The target is ribonuclease VapC from a bacterium of the Terrabacteria group, possibly just one domain of the protein. The starting binder, a nanobody, meets it at a site made mostly of loops, where acidic side chains lie beside a short hydrophobic stretch near the C-terminus. Every structure and binding effect described here is computed, and none has been measured.

Target sequence: MRTPRRARTDGAEQALLDTSVVIDLAEIDRSLVPEGSAISAITLAELAIGPHAAVNAAERSRRQDTLQRAESAFVALPVDVAVARAYARLYVALPQPAPKPRGRRGFDLLIAATALAADLPLYTRNPRDFAGFEGLIEIVTV

Starting nanobody: QVQLQESGGGLVQPGGSLRLSCAASGTDFSLYIFGWYRQAPGKERELVASIRASGRTKYAESVEGRFTISRDNVKNTLYLQMNSLKPEDTAMYYCRDHKHKSWGQGTQVTVSS

Structure prediction before any mutation:
Amino acid sequence: MRTPRRARTDGAEQALLDTSVVIDLAEIDRSLVPEGSAISAITLAELAIGPHAAVNAAERSRRQDTLQRAESAFVALPVDVAVARAYARLYVALPQPAPKPRGRRGFDLLIAATALAADLPLYTRNPRDFAGFEGLIEIVTV
Amino acid sequence: QVQLQESGGGLVQPGGSLRLSCAASGTDFSLYIFGWYRQAPGKERELVASIRASGRTKYAESVEGRFTISRDNVKNTLYLQMNSLKPEDTAMYYCRDHKHKSWGQGTQVTVSS
């Protein structure tokens, strides 16, 4: 006997949060962010650089607090084979010819690939950073 | 070139059912998110339901529990099963290819006693 289909929007939906959401979490209406949301290991890497780039002790402390809060609050999803395959799917979905991803663009692509591989909506402050991926992942601006 | 052809609309009494179809061509149907949207006279077009390549679905609150979106990746066809129809469901219904941001021409659904 087939399991009955349920409506999909009842209760909390998990999300993948990009780095911009994690950094700005205190400024975001928390009702817009699902409980139990995840981040990419790439986001964790970006946050981990933050204290080392700080220009003074107060900023270093603040960035260390952000990193620690992110590590305790969110599961960091790995960049594994499934993410690597999703990365390629996103790249070929861009209008061709597309520039080879580098630096920030490469990190954004890996974050989006993490969302695609995990079948999660991607929450961001900057939807233009993910332009072209709307057909493969749900992008939510917060 | 993406082409989307909706069908299955019509006139139905309250409490009735309809099944909409959208035949897609010129797109990699199985790879992309597709959705049904509707527009009532004097209102903005709104999302009714969407379905990811994985099969995971999302519904507008107003239709949850009554409508079911599905896809057939062999026939490249998107479906919307609409049950327990209400007069407020009266609208032009559009299929959308989210990758190409393409729309069909729509199919009219009218729920009237």

Residues are numbered sequentially along each chain, not by an antibody scheme. At the outset, the nanobody's CDR1 lays Tyr32 and Ile33 against the target's Gly135 and Leu136. In CDR2, Arg52, Ser54, Arg56 and Lys58 face the target's acidic Glu13, Asp119 and Glu138, while Lys99 in CDR3 reaches its Ala93. Each mutant is made from, and compared with, the best design so far, called the incumbent.

Lys99Ser, in CDR3, improves predicted binding. The lysine rests against the target's Ala93 and hydrogen bonds to its backbone, whereas serine only grazes the target's Gly135. The lost contacts do not explain a gain, though holding a long, charged side chain here may cost more than it returns. This mutant becomes the incumbent.

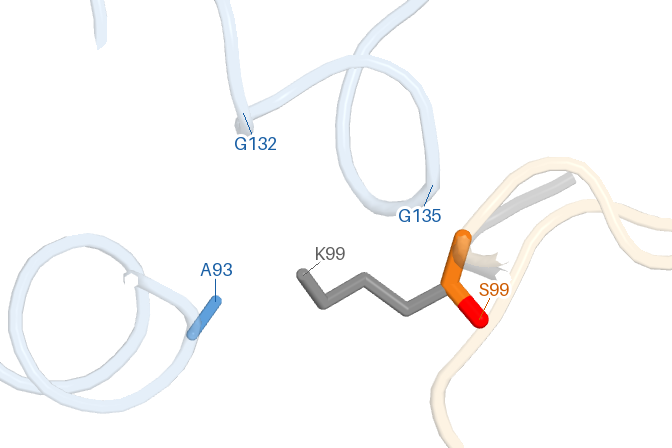
Lys99Ser near the target's Ala93, Gly132 and Gly135, with the old side chain in gray, the new one in orange and target residues in blue. In every panel, a dashed line is a polar contact in that particular model; the discussion ignores those that don't recur across predictions.

Leu31Asn in CDR1, paired with Tyr59Lys in CDR2, leaves predicted binding about the same. Both leucine and asparagine at 31 merely brush the target's Arg89, Gly135 and Leu136, and neither residue at 59 keeps a steady contact. With so little engagement on either side of the swap, a flat result makes sense, and neither change is kept.

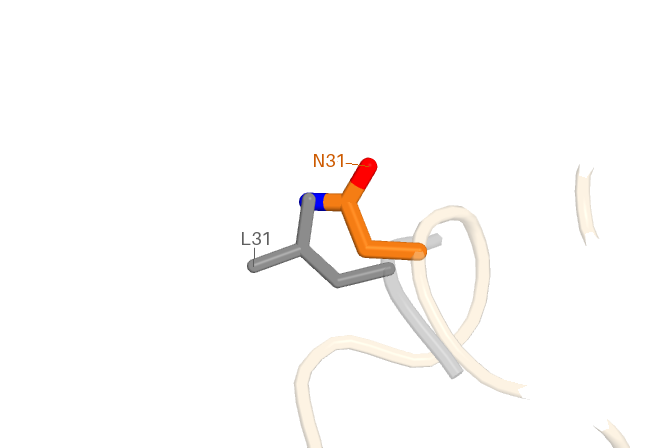
Leu31Asn, with no target residue near enough to be drawn.

Together, Lys58Arg and Tyr59Arg in CDR2 give a predicted gain, and the pose shifts. Arg58 retains the lysine's salt bridge to the target's Glu138 and adds packing against its Ala7, Arg8 and Thr9. Arg59, where tyrosine had no steady partner, forms a salt bridge with the target's Asp10 and a backbone-to-backbone hydrogen bond with its Arg8.

Nearby, the binder's Thr57 pairs its backbone with that of Asp10. Around the target's Glu138, the binder gains a hydrogen bond from Ser50 and packing from Ile33, but loses a salt bridge from Arg52. The benefit plausibly comes from CDR2 lining up along the target's N-terminal segment, although it cannot be assigned to either change alone. Both are carried forward.

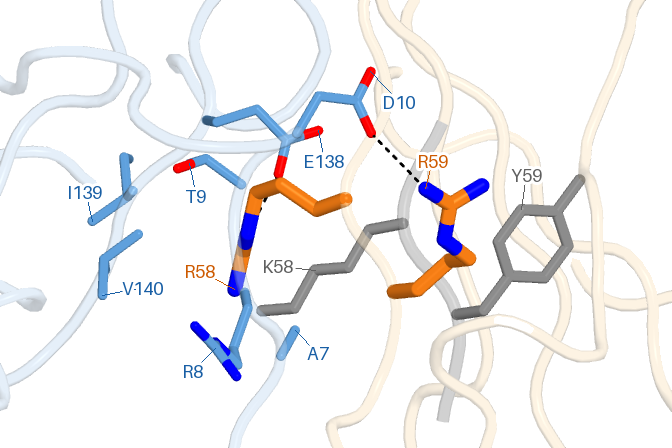
Lys58Arg and Tyr59Arg with the target's Ala7 to Asp10 and Glu138 to Val140.

With Arg56Ala in CDR2, predicted affinity falls. The arginine forms a salt bridge with the target's Glu13, while alanine has only a glancing contact with its Asp119. The binder's Arg52 also loses its own bridge to Glu13 and its hydrogen bond to the Asp119 backbone, which suggests that the two arginines work as a unit. Arg56 stays.

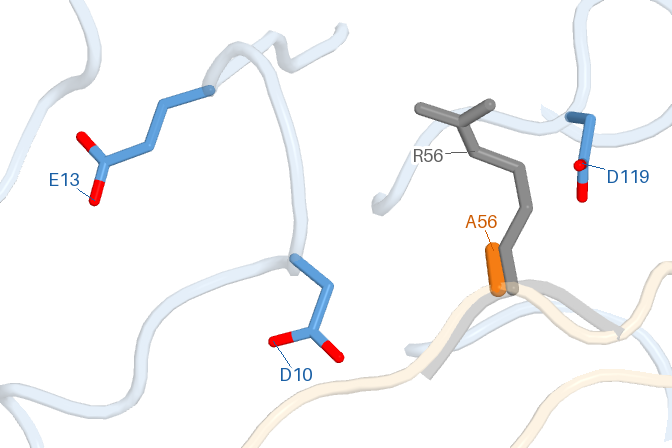
Arg56Ala beside the target's Asp10, Glu13 and Asp119.

Ile33Leu, in CDR1, reduces predicted binding. Isoleucine lies across the target's Gly135, Leu136, Ile137 and Glu138 and makes a backbone hydrogen bond with Gly135. Leucine preserves that bond but no longer packs against Leu136 or Ile137. The two side chains are isomers, so the position of the branch appears to matter, and isoleucine is retained.

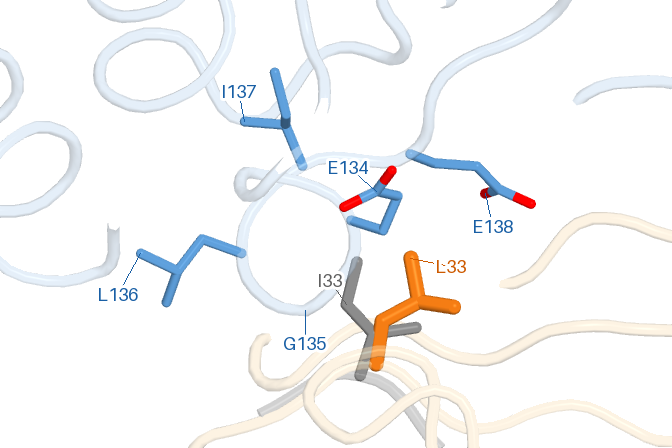
Ile33Leu against the target's Glu134 to Glu138.

Ile33Glu brings a large predicted loss. No reliable pose emerges, so the glutamate's contacts cannot be read. A likely reason is that it puts a negative charge where isoleucine covers a hydrophobic stretch, close to the target's own Glu138. The change is dropped.

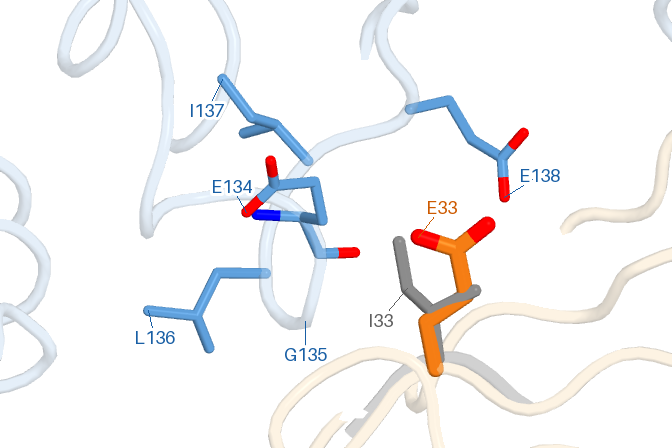
Ile33Glu, laid onto the earlier design's pose, with the target's Glu134 to Glu138.

Arg52Glu, in CDR2, is predicted to destabilize the complex severely. The arginine bridges to the target's Glu13 and Asp119, hydrogen bonds to the Asp119 backbone and leans on Glu138. The mutant cannot be placed with confidence, as might be expected when a carboxylate is set among three others. The incumbent stands.

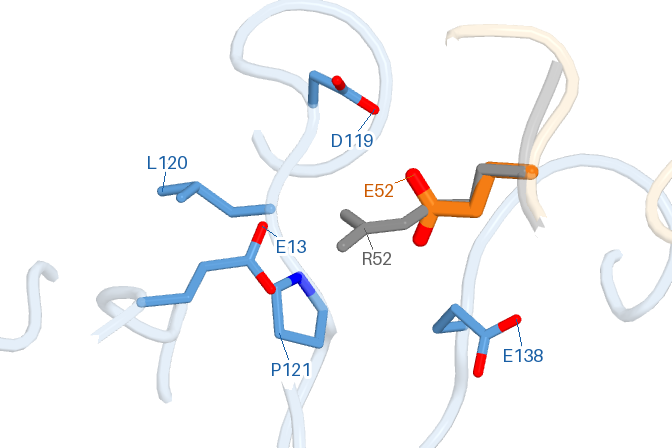
Arg52Glu, laid onto the earlier design's pose, with the target's Glu13, Asp119, Leu120, Pro121 and Glu138.

Predicted affinity falls sharply with Tyr32Leu in CDR1. The tyrosine sits against the target's Gly135 and Leu136, and with leucine the binding mode becomes uncertain. A broad aromatic ring may cover this surface, or support its own loop, in a way that a smaller aliphatic group cannot. Tyr32 is kept.

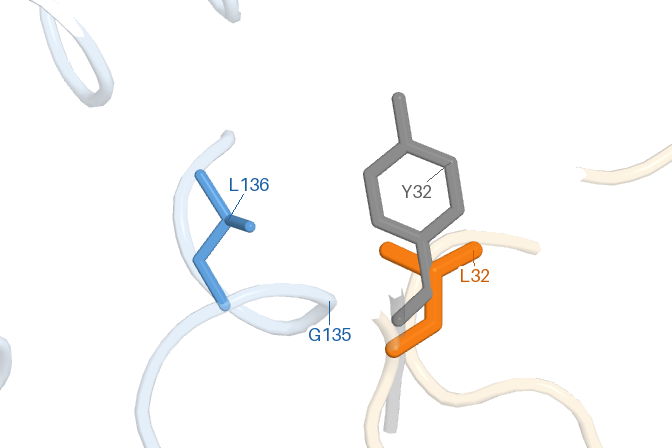
Tyr32Leu next to the target's Gly135 and Leu136.

Ile33Thr greatly reduces predicted binding, and it yields no trustworthy pose. Threonine branches at the same carbon as isoleucine but is shorter and carries a hydroxyl. Branching alone therefore seems insufficient, and covering the target's Gly135 to Glu138 probably takes nonpolar bulk as well. The incumbent is unchanged.

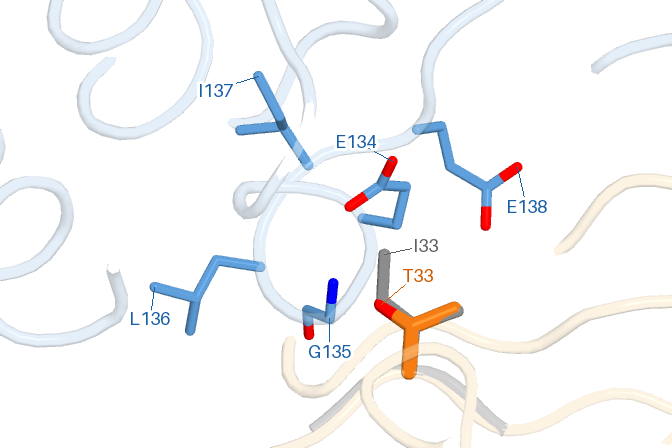
Ile33Thr, laid onto the earlier design's pose, with the target's Glu134 to Glu138.

Ser99His, in CDR3, is predicted to stabilize the complex. Where serine only skims the target's Gly135, histidine packs against its Ala93. Elsewhere, the binder's framework residue Leu47 gains a backbone hydrogen bond with the target's Arg2, while Arg58 stops packing on Glu138. A compact, largely neutral ring may recover contact with Ala93 without the cost of lysine's charge and flexibility. This mutant is the new incumbent.

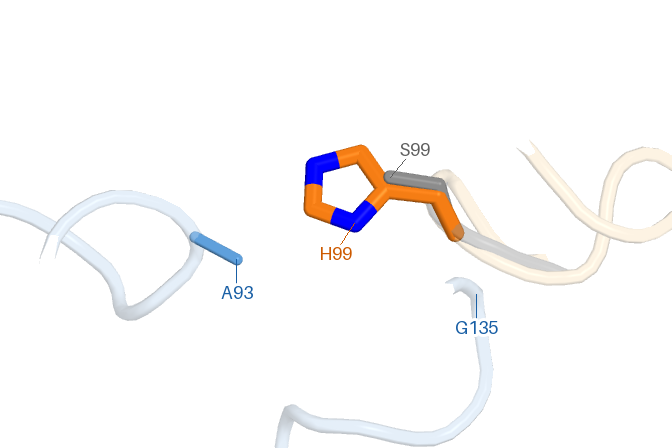
Ser99His with the target's Ala93 and Gly135.

Thr57Ile in CDR2 makes little difference to predicted affinity. Threonine holds the target's Asp10 through several hydrogen bonds. Isoleucine keeps only the one between the two backbones and packs against Asp10 instead. Either that packing compensates or the other bonds are worth little, and the incumbent keeps its threonine.

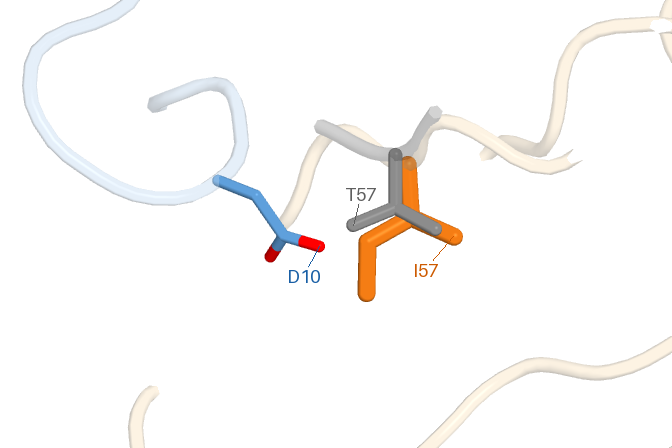
Thr57Ile beside the target's Asp10.

Arg52His causes a steep drop in predicted affinity. Histidine makes only faint contact with the target's Asp119 and Glu138, with none of arginine's salt bridges. The binder's Arg56 moves from packing on Glu13 toward Asp119, and although Arg58 regains packing on Glu138, Ile33 and Ser50 lose their hold on it. Histidine probably lacks both the reach and the dependable charge this acidic cluster calls for, so it is discarded.

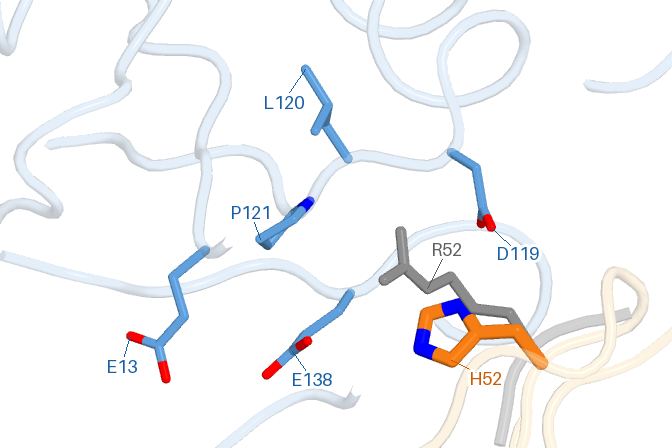
Arg52His among the target's Glu13, Asp119, Leu120, Pro121 and Glu138.

Combining Arg56Leu with Thr57Ile produces a large predicted loss. Leu56 gives up the salt bridge and packing with the target's Glu13 and scarcely meets Asp119, while Ile57 has no steady contact. The binder's Arg52 also lets go of Glu13, and its Leu47 of the target's Arg2. Since Thr57Ile alone is about neutral, suspicion falls on the leucine, though the two changes may interact. Neither is adopted.

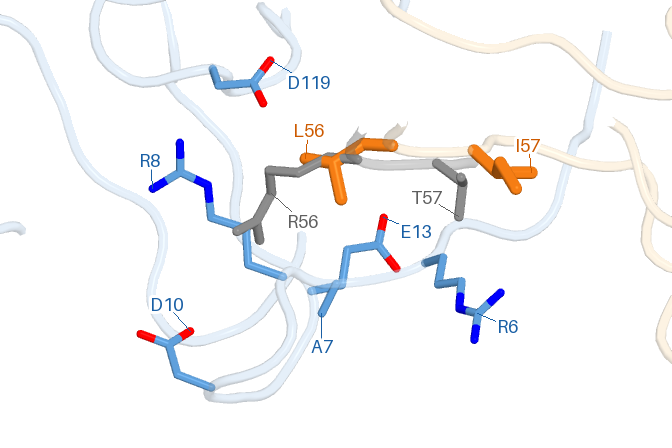
Arg56Leu and Thr57Ile with the target's Arg6, Ala7, Arg8, Asp10, Glu13 and Asp119.

The CDR2 pair Ser54Ala and Arg56Tyr strongly reduces predicted binding. Alanine cannot make the serine's hydrogen bond to the target's Asp119, and tyrosine packs on Asp119 instead of bridging to Glu13. The binder's Arg52 trades its salt bridge with Glu13 for one with Glu138, and its Arg45 and Leu47 lose their backbone bonds to the target's Arg2. Both changes remove a polar contact, so their shares cannot be separated, and both are set aside.

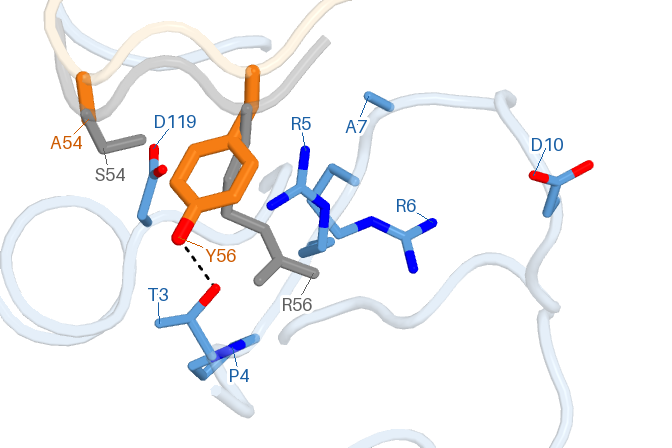
Ser54Ala and Arg56Tyr with the target's Thr3 to Ala7, Asp10 and Asp119.

Arg56Ile by itself is predicted to destabilize the complex substantially. Isoleucine only lightly touches the target's Ala7, Thr9 and Asp119. The salt bridges from both binder positions 52 and 56 to Glu13 disappear, as do the framework's backbone bonds to the target's Arg2. Every mutant with an uncharged residue at 56 loses both bridges, which suggests that Arg56 helps secure this whole part of the interface. It remains in place.

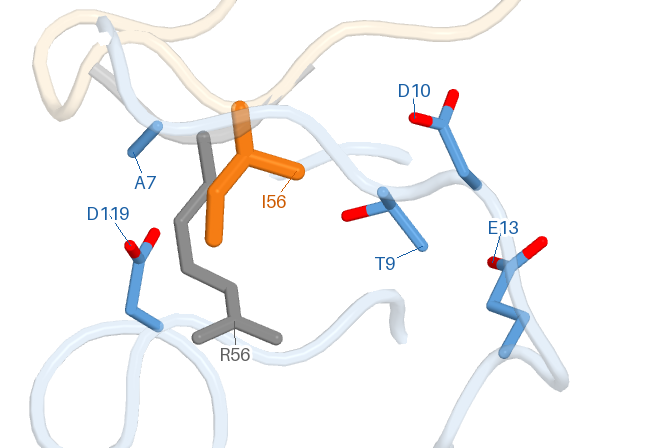
Arg56Ile near the target's Ala7, Thr9, Asp10, Glu13 and Asp119.

For Ile33Phe, the predicted loss is large. Phenylalanine keeps the backbone bond to the target's Gly135 and packs on Gly135, Ile137 and Glu138, but misses Leu136. The binder's Ser50 loses its hydrogen bond to Glu138 and the framework releases the target's Arg2, while Arg56 and Arg58 pick up contacts with Asp119 and Glu138, respectively. The ring may be too bulky to fit without displacing the nanobody, and Ile33 stays.

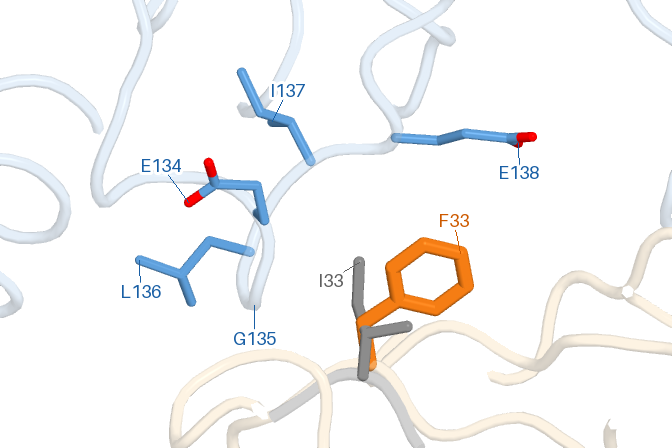
Ile33Phe against the target's Glu134 to Glu138.

Predicted binding is essentially unchanged by Arg58Thr in CDR2. Threonine still packs along the target's Ala7, Arg8 and Thr9, but the salt bridge to Glu138 is gone, as is packing on Glu138 by the binder's Ile33 and Arg52. That bridge thus appears dispensable, a reminder that salt bridges differ in value. The change is not kept.

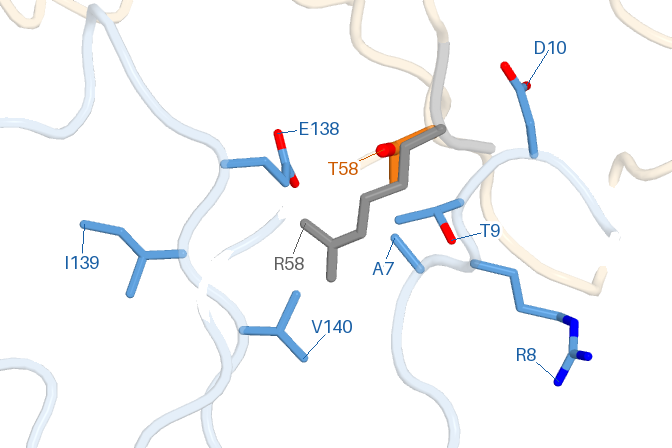
Arg58Thr with the target's Ala7 to Asp10 and Glu138 to Val140.

The best design overall carries Lys58Arg, Tyr59Arg and Lys99His, the last reached by way of serine. Its predicted binding is greatly improved over the start, and its interface is modelled with confidence.

Final nanobody: QVQLQESGGGLVQPGGSLRLSCAASGTDFSLYIFGWYRQAPGKERELVASIRASGRTRRAESVEGRFTISRDNVKNTLYLQMNSLKPEDTAMYYCRDHHHKSWGQGTQVTVSS

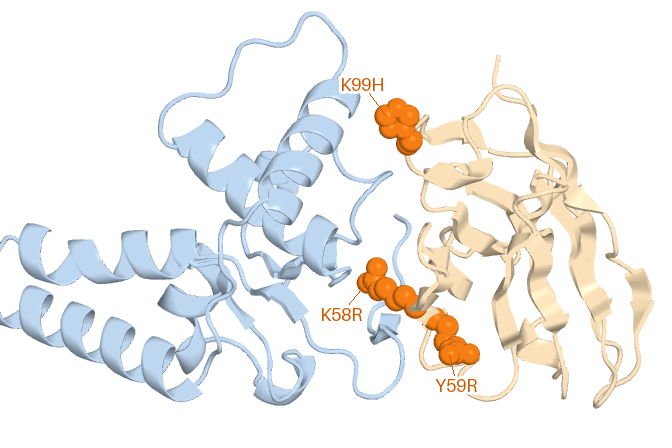
The final complex, with the target in pale blue, the nanobody in pale orange and side chains that differ from the start as orange spheres.

The predictions favor a binder built around two patches. Against the target's Gly135 to Glu138, they favor tyrosine over leucine at binder position 32, and isoleucine at 33, where polar, charged, bulkier and differently branched replacements all fare worse. Against the target's Glu13 and Asp119, they favor long, positive side chains, namely Arg52 and Arg56. Ser54 adds a hydrogen bond there, though it is never tested alone.

Beyond these patches, the predictions favor CDR2 running along the target's Ala7 to Asp10, with Arg59 bridging to Asp10, and a histidine at 99 resting on the target's Ala93. In the final model, framework residues Arg45, Leu47, Ala60 and Glu61 extend the contact along the target's N-terminal tail. There appears to be latitude at binder positions 31, 57 and 58. The changes to avoid are those that disturb the fit of 32 and 33, remove positive charge from 52 or 56, or bring an acidic side chain toward this already acidic surface.